# Reading the interface of a minibinder against a DUF3168 protein

The target was a DUF3168 domain-containing protein from Hyphomicrobiales, or possibly one domain of it. The site covered a β-sheet face, its exposed edge strand and a neighbouring helix. The 65-residue minibinder laid its second strand along that edge and set helices and loops against the face.

Target sequence: MAEPSLALQGAILSTIKNHTAAGANVFDKVTPNVFPRIQIGNGQTIPNDATCVDGFDVFFQIDVYSNLDGYPQAKAIAGEIHGLLHKKPLAVSGFNLVDLYLAGAVFTRETDDTISRARIMVEAQLEAL

Starting binder: DEFITFEFDDEDLGGIEVWFPPESRSFRKLRKLLKKRSLKEIIRRFAKAPPGIPFFEFLEELEKQ

Modelled complex:
């Protein structure tokens, strides 16, 4: 069974790592308490057989954490992520990436109000090769 | 390329930048939910949900309520 979420997650991580102000602090599993950092969530995959190809919708959450004063750093990094991913072609092993876009970002304070978060909504459409 | 920014008057919620491509499956689901619910409440709930839950999954669960 072809399941695209792991391959897409890896491609997203590779695209973001070392290309934002978070530097190499991009994580998909165990998240160290370092700032700034980017956390890539596990994907949700829903089959989408709109044609005779094996199609998939995949949905991700990407979180940016910042401990600088206010929201400016989290917003800046979210903008960098947008520029790297939104409507861009990515090589995804075993799949054809049909579309990739960021639907939005929500900015909040974390528990002790010293940490700001951008929660980024990601959506993709893929086909199995 | 459609881009809409909303600011909320909320101490914990610093605002939202919404990049609503019309073809988005999440956007179409959101529009259906907005017939019964406010955007502010949907986004507030999503912001406070446990980390890692994609927005579309969150919306599917909200729709069942």

All structures were computed, and every gain or loss in binding was a prediction, not a measurement. Each variant was built on the running best and compared with it.

## The sheet face and its edge

R25Q, in the binder's first helix, was predicted to be harmless, ranking about level with the start, which stayed the running best. Glutamine replaced the salt bridge to target D57 with a hydrogen bond, while still resting on target F59 and keeping the backbone bond to target E123. The positive charge therefore seemed dispensable.

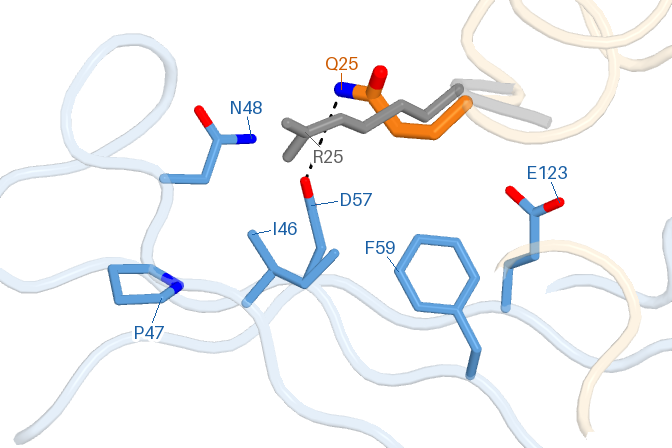
R25Q near target D57, F59 and E123, with the old side chain in gray, the new one in orange and target residues in blue. The close-ups each come from a single predicted structure, whose polar contacts are dashed; the description keeps to bonds found in a majority of the models.

G15P, in the binder's second strand, ranked higher and became the running best. Glycine had paired with the backbone of target F107, whereas proline, which has no amide hydrogen, accepted a hydrogen bond from target Y71. The strand slid by two residues: binder E17 now paired with target F107, W19 with target A105, and L13 with target R109. Binder L13 and I16 also settled against target T108. Proline probably favored this new register by disfavoring the old one.

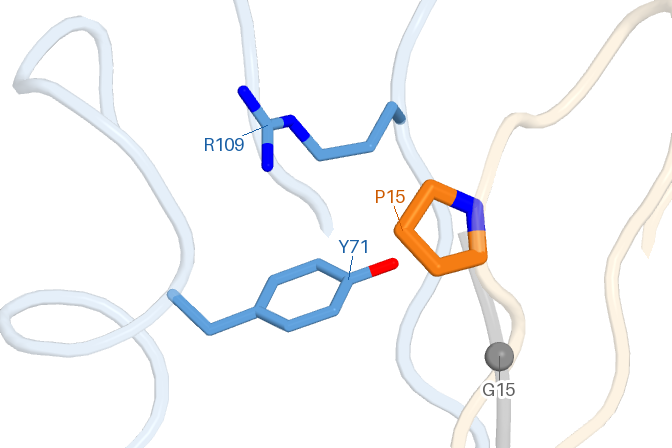
G15P near target Y71 and R109, with the old binder laid onto the new pose.

I43W, in the binder's second helix, was predicted to impair binding. Isoleucine had touched target V106, and tryptophan reached target M121 as well. However, binder G52 and I53 lost their backbone bonds to target Q61, suggesting that the bulky ring displaced the loop that followed the helix.

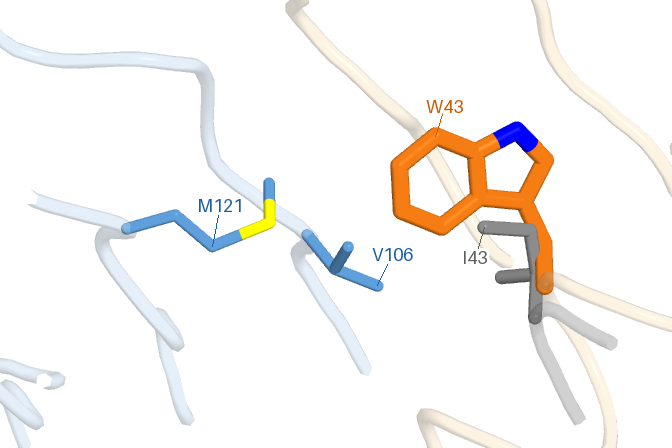
I43W beside target V106 and M121.

Predicted affinity was lower with E17D, in the binder's second strand. Aspartate kept the salt bridge to target K75, the backbone pairing with target F107 and the contacts with target Y71 and F107. Farther away, the loop again let go of target Q61. The local contacts offered no explanation, though aspartate is generally a poor strand former.

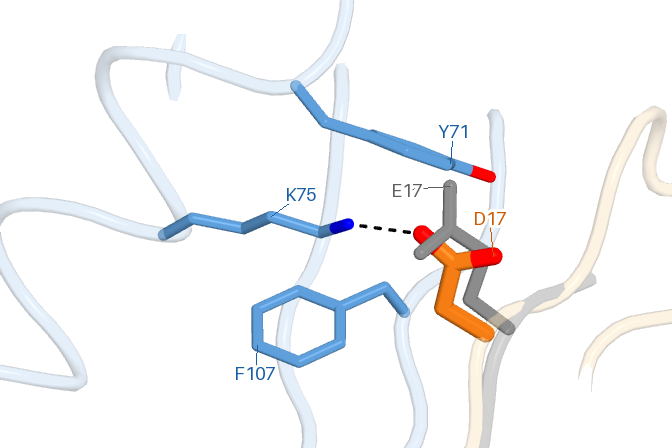
E17D among target Y71, K75 and F107.

## The loops flanking the paired strand

L13E ranked far lower. Leucine, just ahead of the binder's second strand, had lain against target T108 and paired with the backbone of target R109. Glutamate only grazed these residues and formed no salt bridge with the arginine. Binder E17 and W19 also lost their backbone pairing, so leucine may have been anchoring the whole strand.

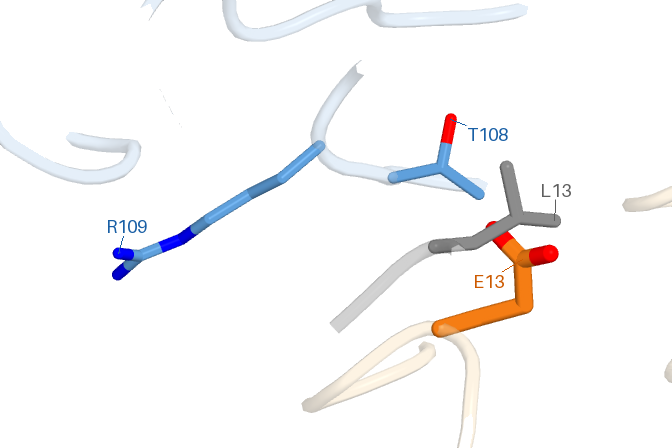
L13E near target T108 and R109.

S24I, in the loop before the binder's first helix, was predicted to be harmful. Serine had touched target Y101 and A103, but isoleucine kept only A103. Binder P21 also left target Y101, and R25 came off target F59.

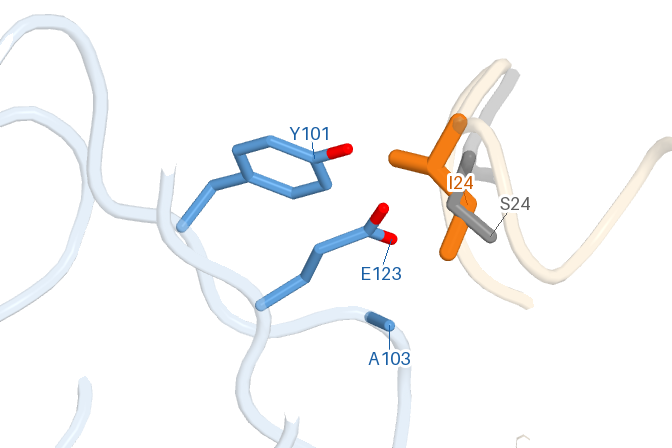
S24I near target Y101, A103 and E123.

S24V ranked lower too. Valine made no lasting contact with the target, and the same P21 and R25 contacts disappeared. Both replacements were β-branched and nonpolar, so this turn probably suited a small polar residue, the kind that often caps the start of a helix.

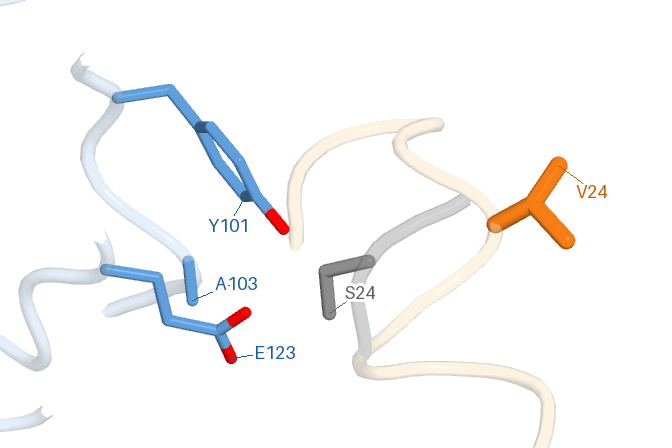
S24V near target Y101, A103 and E123.

F3Y, near the binder's N-terminus, was predicted to improve binding and joined G15P in the running best. Phenylalanine had only brushed target H82. Tyrosine sat against target H82 and G104, and hydrogen-bonded to H82 and the backbone of target L102. The added hydroxyl plausibly gave a loosely placed ring polar partners to hold it in position.

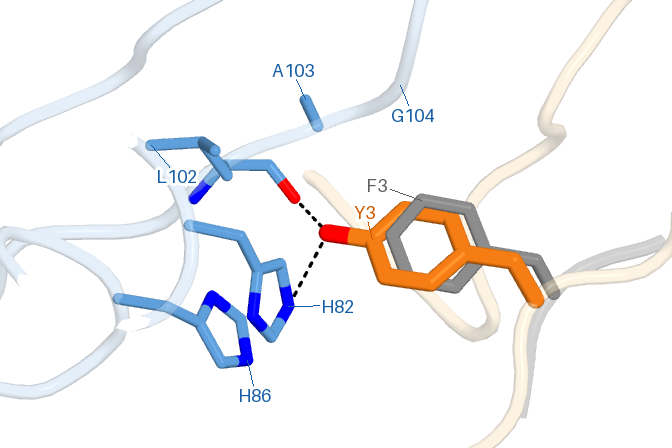
F3Y among target H82, H86, L102, A103 and G104.

## The helices and their connecting loop

With R25P, predicted affinity was much lower. Proline still touched target D57 and F59, but lost both the salt bridge and the backbone bond to target E123. Binder Y3 also lost its hydrogen bonds. Since glutamine had been tolerated without a charge, the likelier cause was proline's missing amide hydrogen or its rigid backbone.

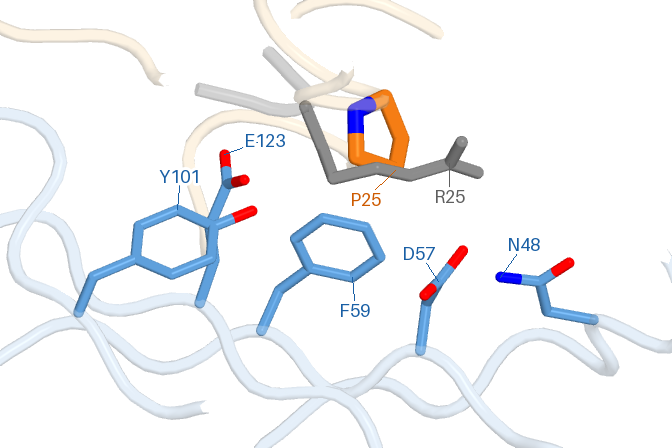
R25P near target D57, F59 and E123.

A49E, in the loop after the binder's second helix, ranked lower. Both residues hydrogen-bonded to target R119 through the backbone, and glutamate added no salt bridge. Binder F46 meanwhile slipped off target V106. The new charge apparently gained nothing while disturbing nearby packing.

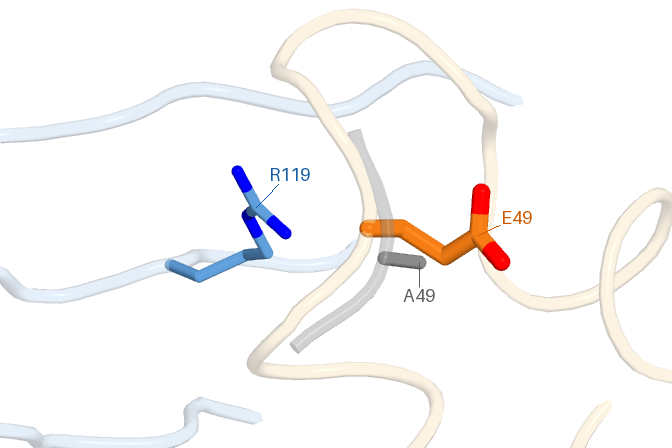
A49E beside target R119.

F55Y, in the binder's third helix, was predicted to impair binding severely. Either ring lay against target M121, and the losses were distant, including binder Y3's contacts with target L102 and G104. These did not readily explain so large a drop. One possibility was that the hydroxyl, which found no partner on the target, was costly to bury beside methionine.

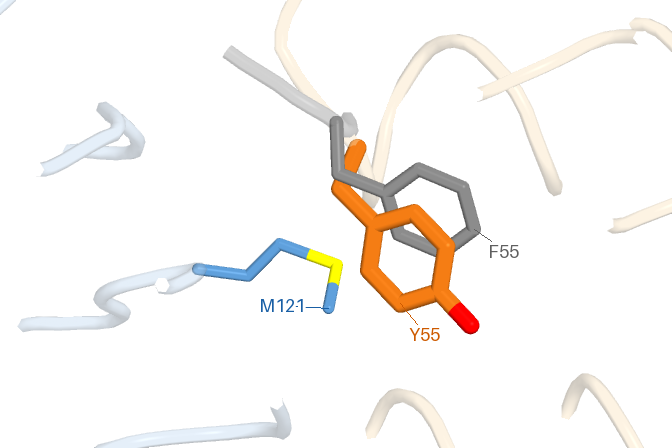
F55Y beside target M121.

P54M, just before that helix, also ranked far lower. Proline had nestled against target F59 and F60. Methionine kept F60 and spread toward target G43, Q44 and Q61, but gave up F59, while binder L13 lost touch with target T108. The compact, rigid ring probably shaped this loop in a way that a flexible chain could not.

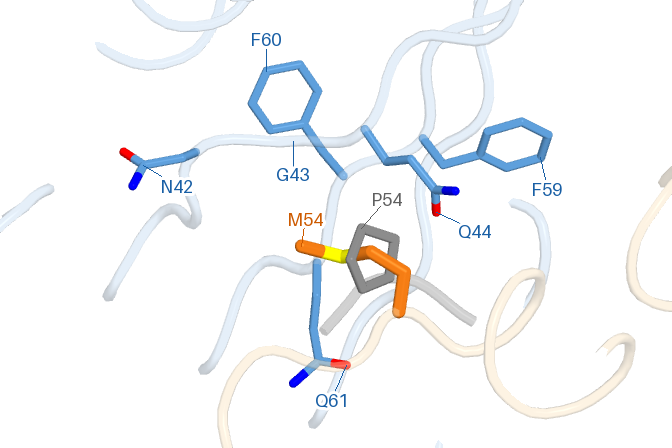
P54M among target G43, Q44, F59, F60 and Q61.

## Along the strand and beside it

E17D, now tried with F3Y present, again lowered predicted affinity. The salt bridge to target K75 and the pairing with target F107 survived, and aspartate added packing against target Y71 and K75. This time the loop held on to target Q61, which pointed toward aspartate itself, perhaps its weak strand preference, as the common problem.

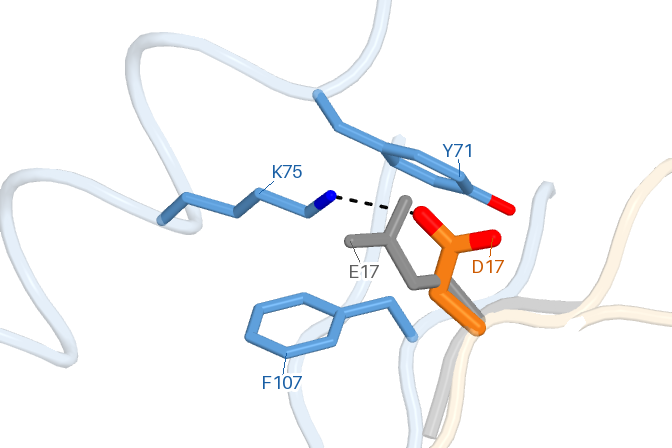
E17D in the F3Y background, with target Y71, K75 and F107.

L13F ranked lower. Like leucine, phenylalanine touched target T108 and paired with target R109, and the only loss was a distant backbone bond from binder E23 to target Y101. The contacts left the drop largely unexplained. Taken with L13E, it suggested that a nonpolar residue helped here, and that leucine's shape fitted better than a ring.

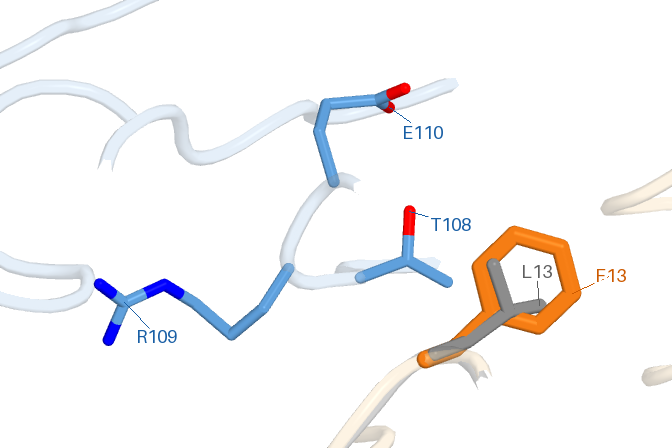
L13F near target T108, R109 and E110.

F46E, in the binder's second helix, was predicted to be very harmful. Phenylalanine had covered target V106, R119 and M121 and made a backbone bond to R119. Glutamate traded all of that for a salt bridge with R119. An ion pair was apparently poor compensation for uncovering the nonpolar patch formed by valine, methionine and the arginine's aliphatic stem.

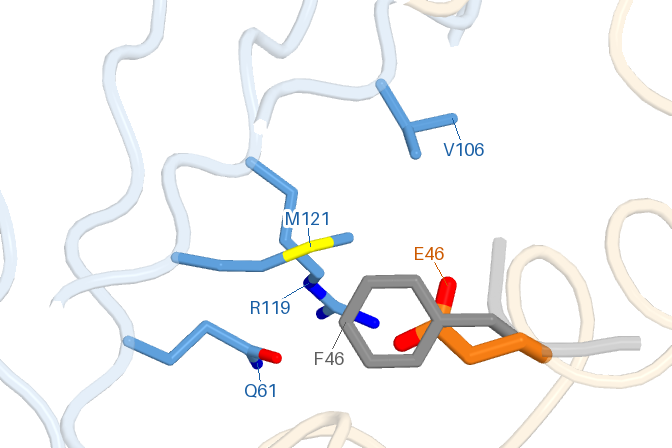
F46E near target Q61, V106, R119 and M121.

D12P, in the loop leading into the binder's second strand, ranked far lower. Neither aspartate nor proline made more than glancing contact with the target. Yet binder L13 lost its pairing with target R109, while G14 paired with target F107 and E17 with target A105, as in the starting design. Stiffening the loop seemed to push the strand back into its original register.

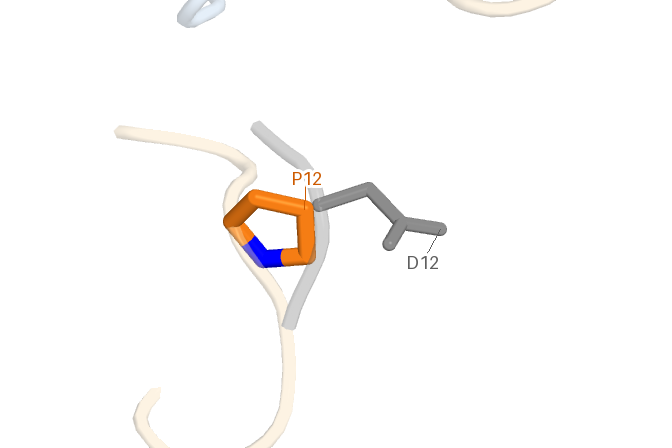
D12P, with the old binder laid onto the new pose and no target residue close enough to be drawn.

P21R, just past the other end of that strand, was predicted to improve binding greatly and became the running best. Proline had simply rested on target A103. Arginine lay against target Y101 and A103 and formed a backbone hydrogen bond with A103, extending the strand pairing. Binder W19 gained contacts with target H82 and L102, although Y3 lost much of its hold. The new charge sat close to the like charge of target K87, so the benefit more likely came from the restored backbone amide and the long side chain's packing.

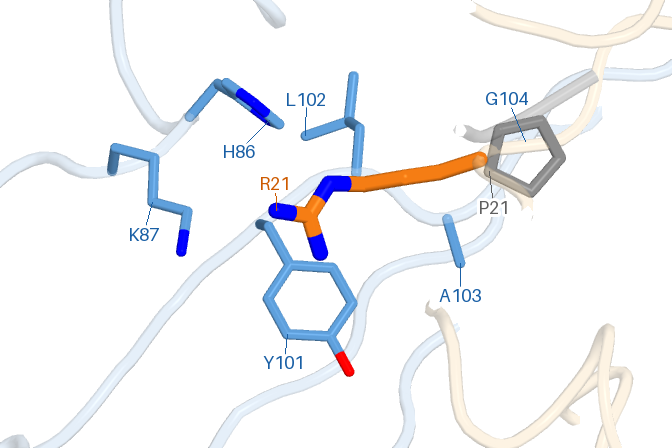
P21R among target H86, K87, Y101, L102, A103 and G104.

E17Y was predicted to be harmless, ranking about the same, and was not carried forward. Tyrosine gave up the salt bridge to target K75 but kept the packing against target Y71 and F107 and the backbone pairing. Aspartate had kept that salt bridge and still fared worse, so strand compatibility and side-chain reach probably mattered more here than charge.

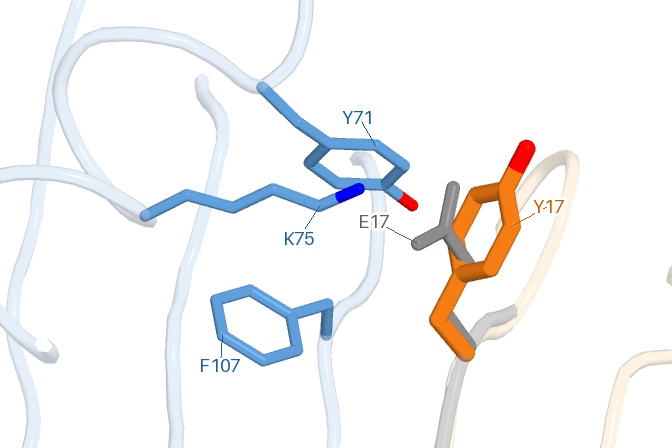
E17Y among target Y71, K75 and F107.

## The assembled interface

The best design overall was F3Y/G15P/P21R. It ranked far higher than the start, and its interface was modelled with confidence.

Final binder: DEYITFEFDDEDLGPIEVWFRPESRSFRKLRKLLKKRSLKEIIRRFAKAPPGIPFFEFLEELEKQ

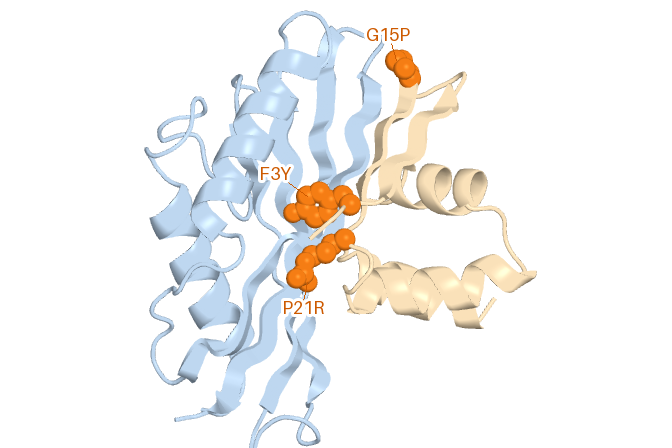
The final complex, with the target in pale blue, the binder in pale orange and side chains that differ from the start as orange spheres.

## What this target wants from a binder

The predictions favored a long backbone pairing along the target's edge, with binder positions 13, 17, 19 and 21 opposite target R109, F107, A105 and A103. Proline at binder position 15 supported that register. Leucine suited position 13, glutamate or tyrosine suited 17, and arginine, with its free backbone amide, suited 21. Binder W19, which was never varied, bridged the edge and target H82, where tyrosine at binder position 3 added a hydrogen bond.

On the sheet face, the models favored nonpolar cover for target V106 and M121 from binder I43, F46 and F55, with P54 against target F59 and F60. Serine was preferred at binder position 24, followed by a residue able to offer a backbone bond to target E123, either arginine or glutamine.

The predictions argued against proline at binder positions 12 and 25, acidic residues at 13, 46 and 49, aspartate at 17, and β-branched nonpolar residues at 24. Larger side chains at 13, 43 and 54 and a hydroxyl at 55 were also disfavored. Overall, backbone pairing and well-fitted packing appeared to count for more than salt bridges.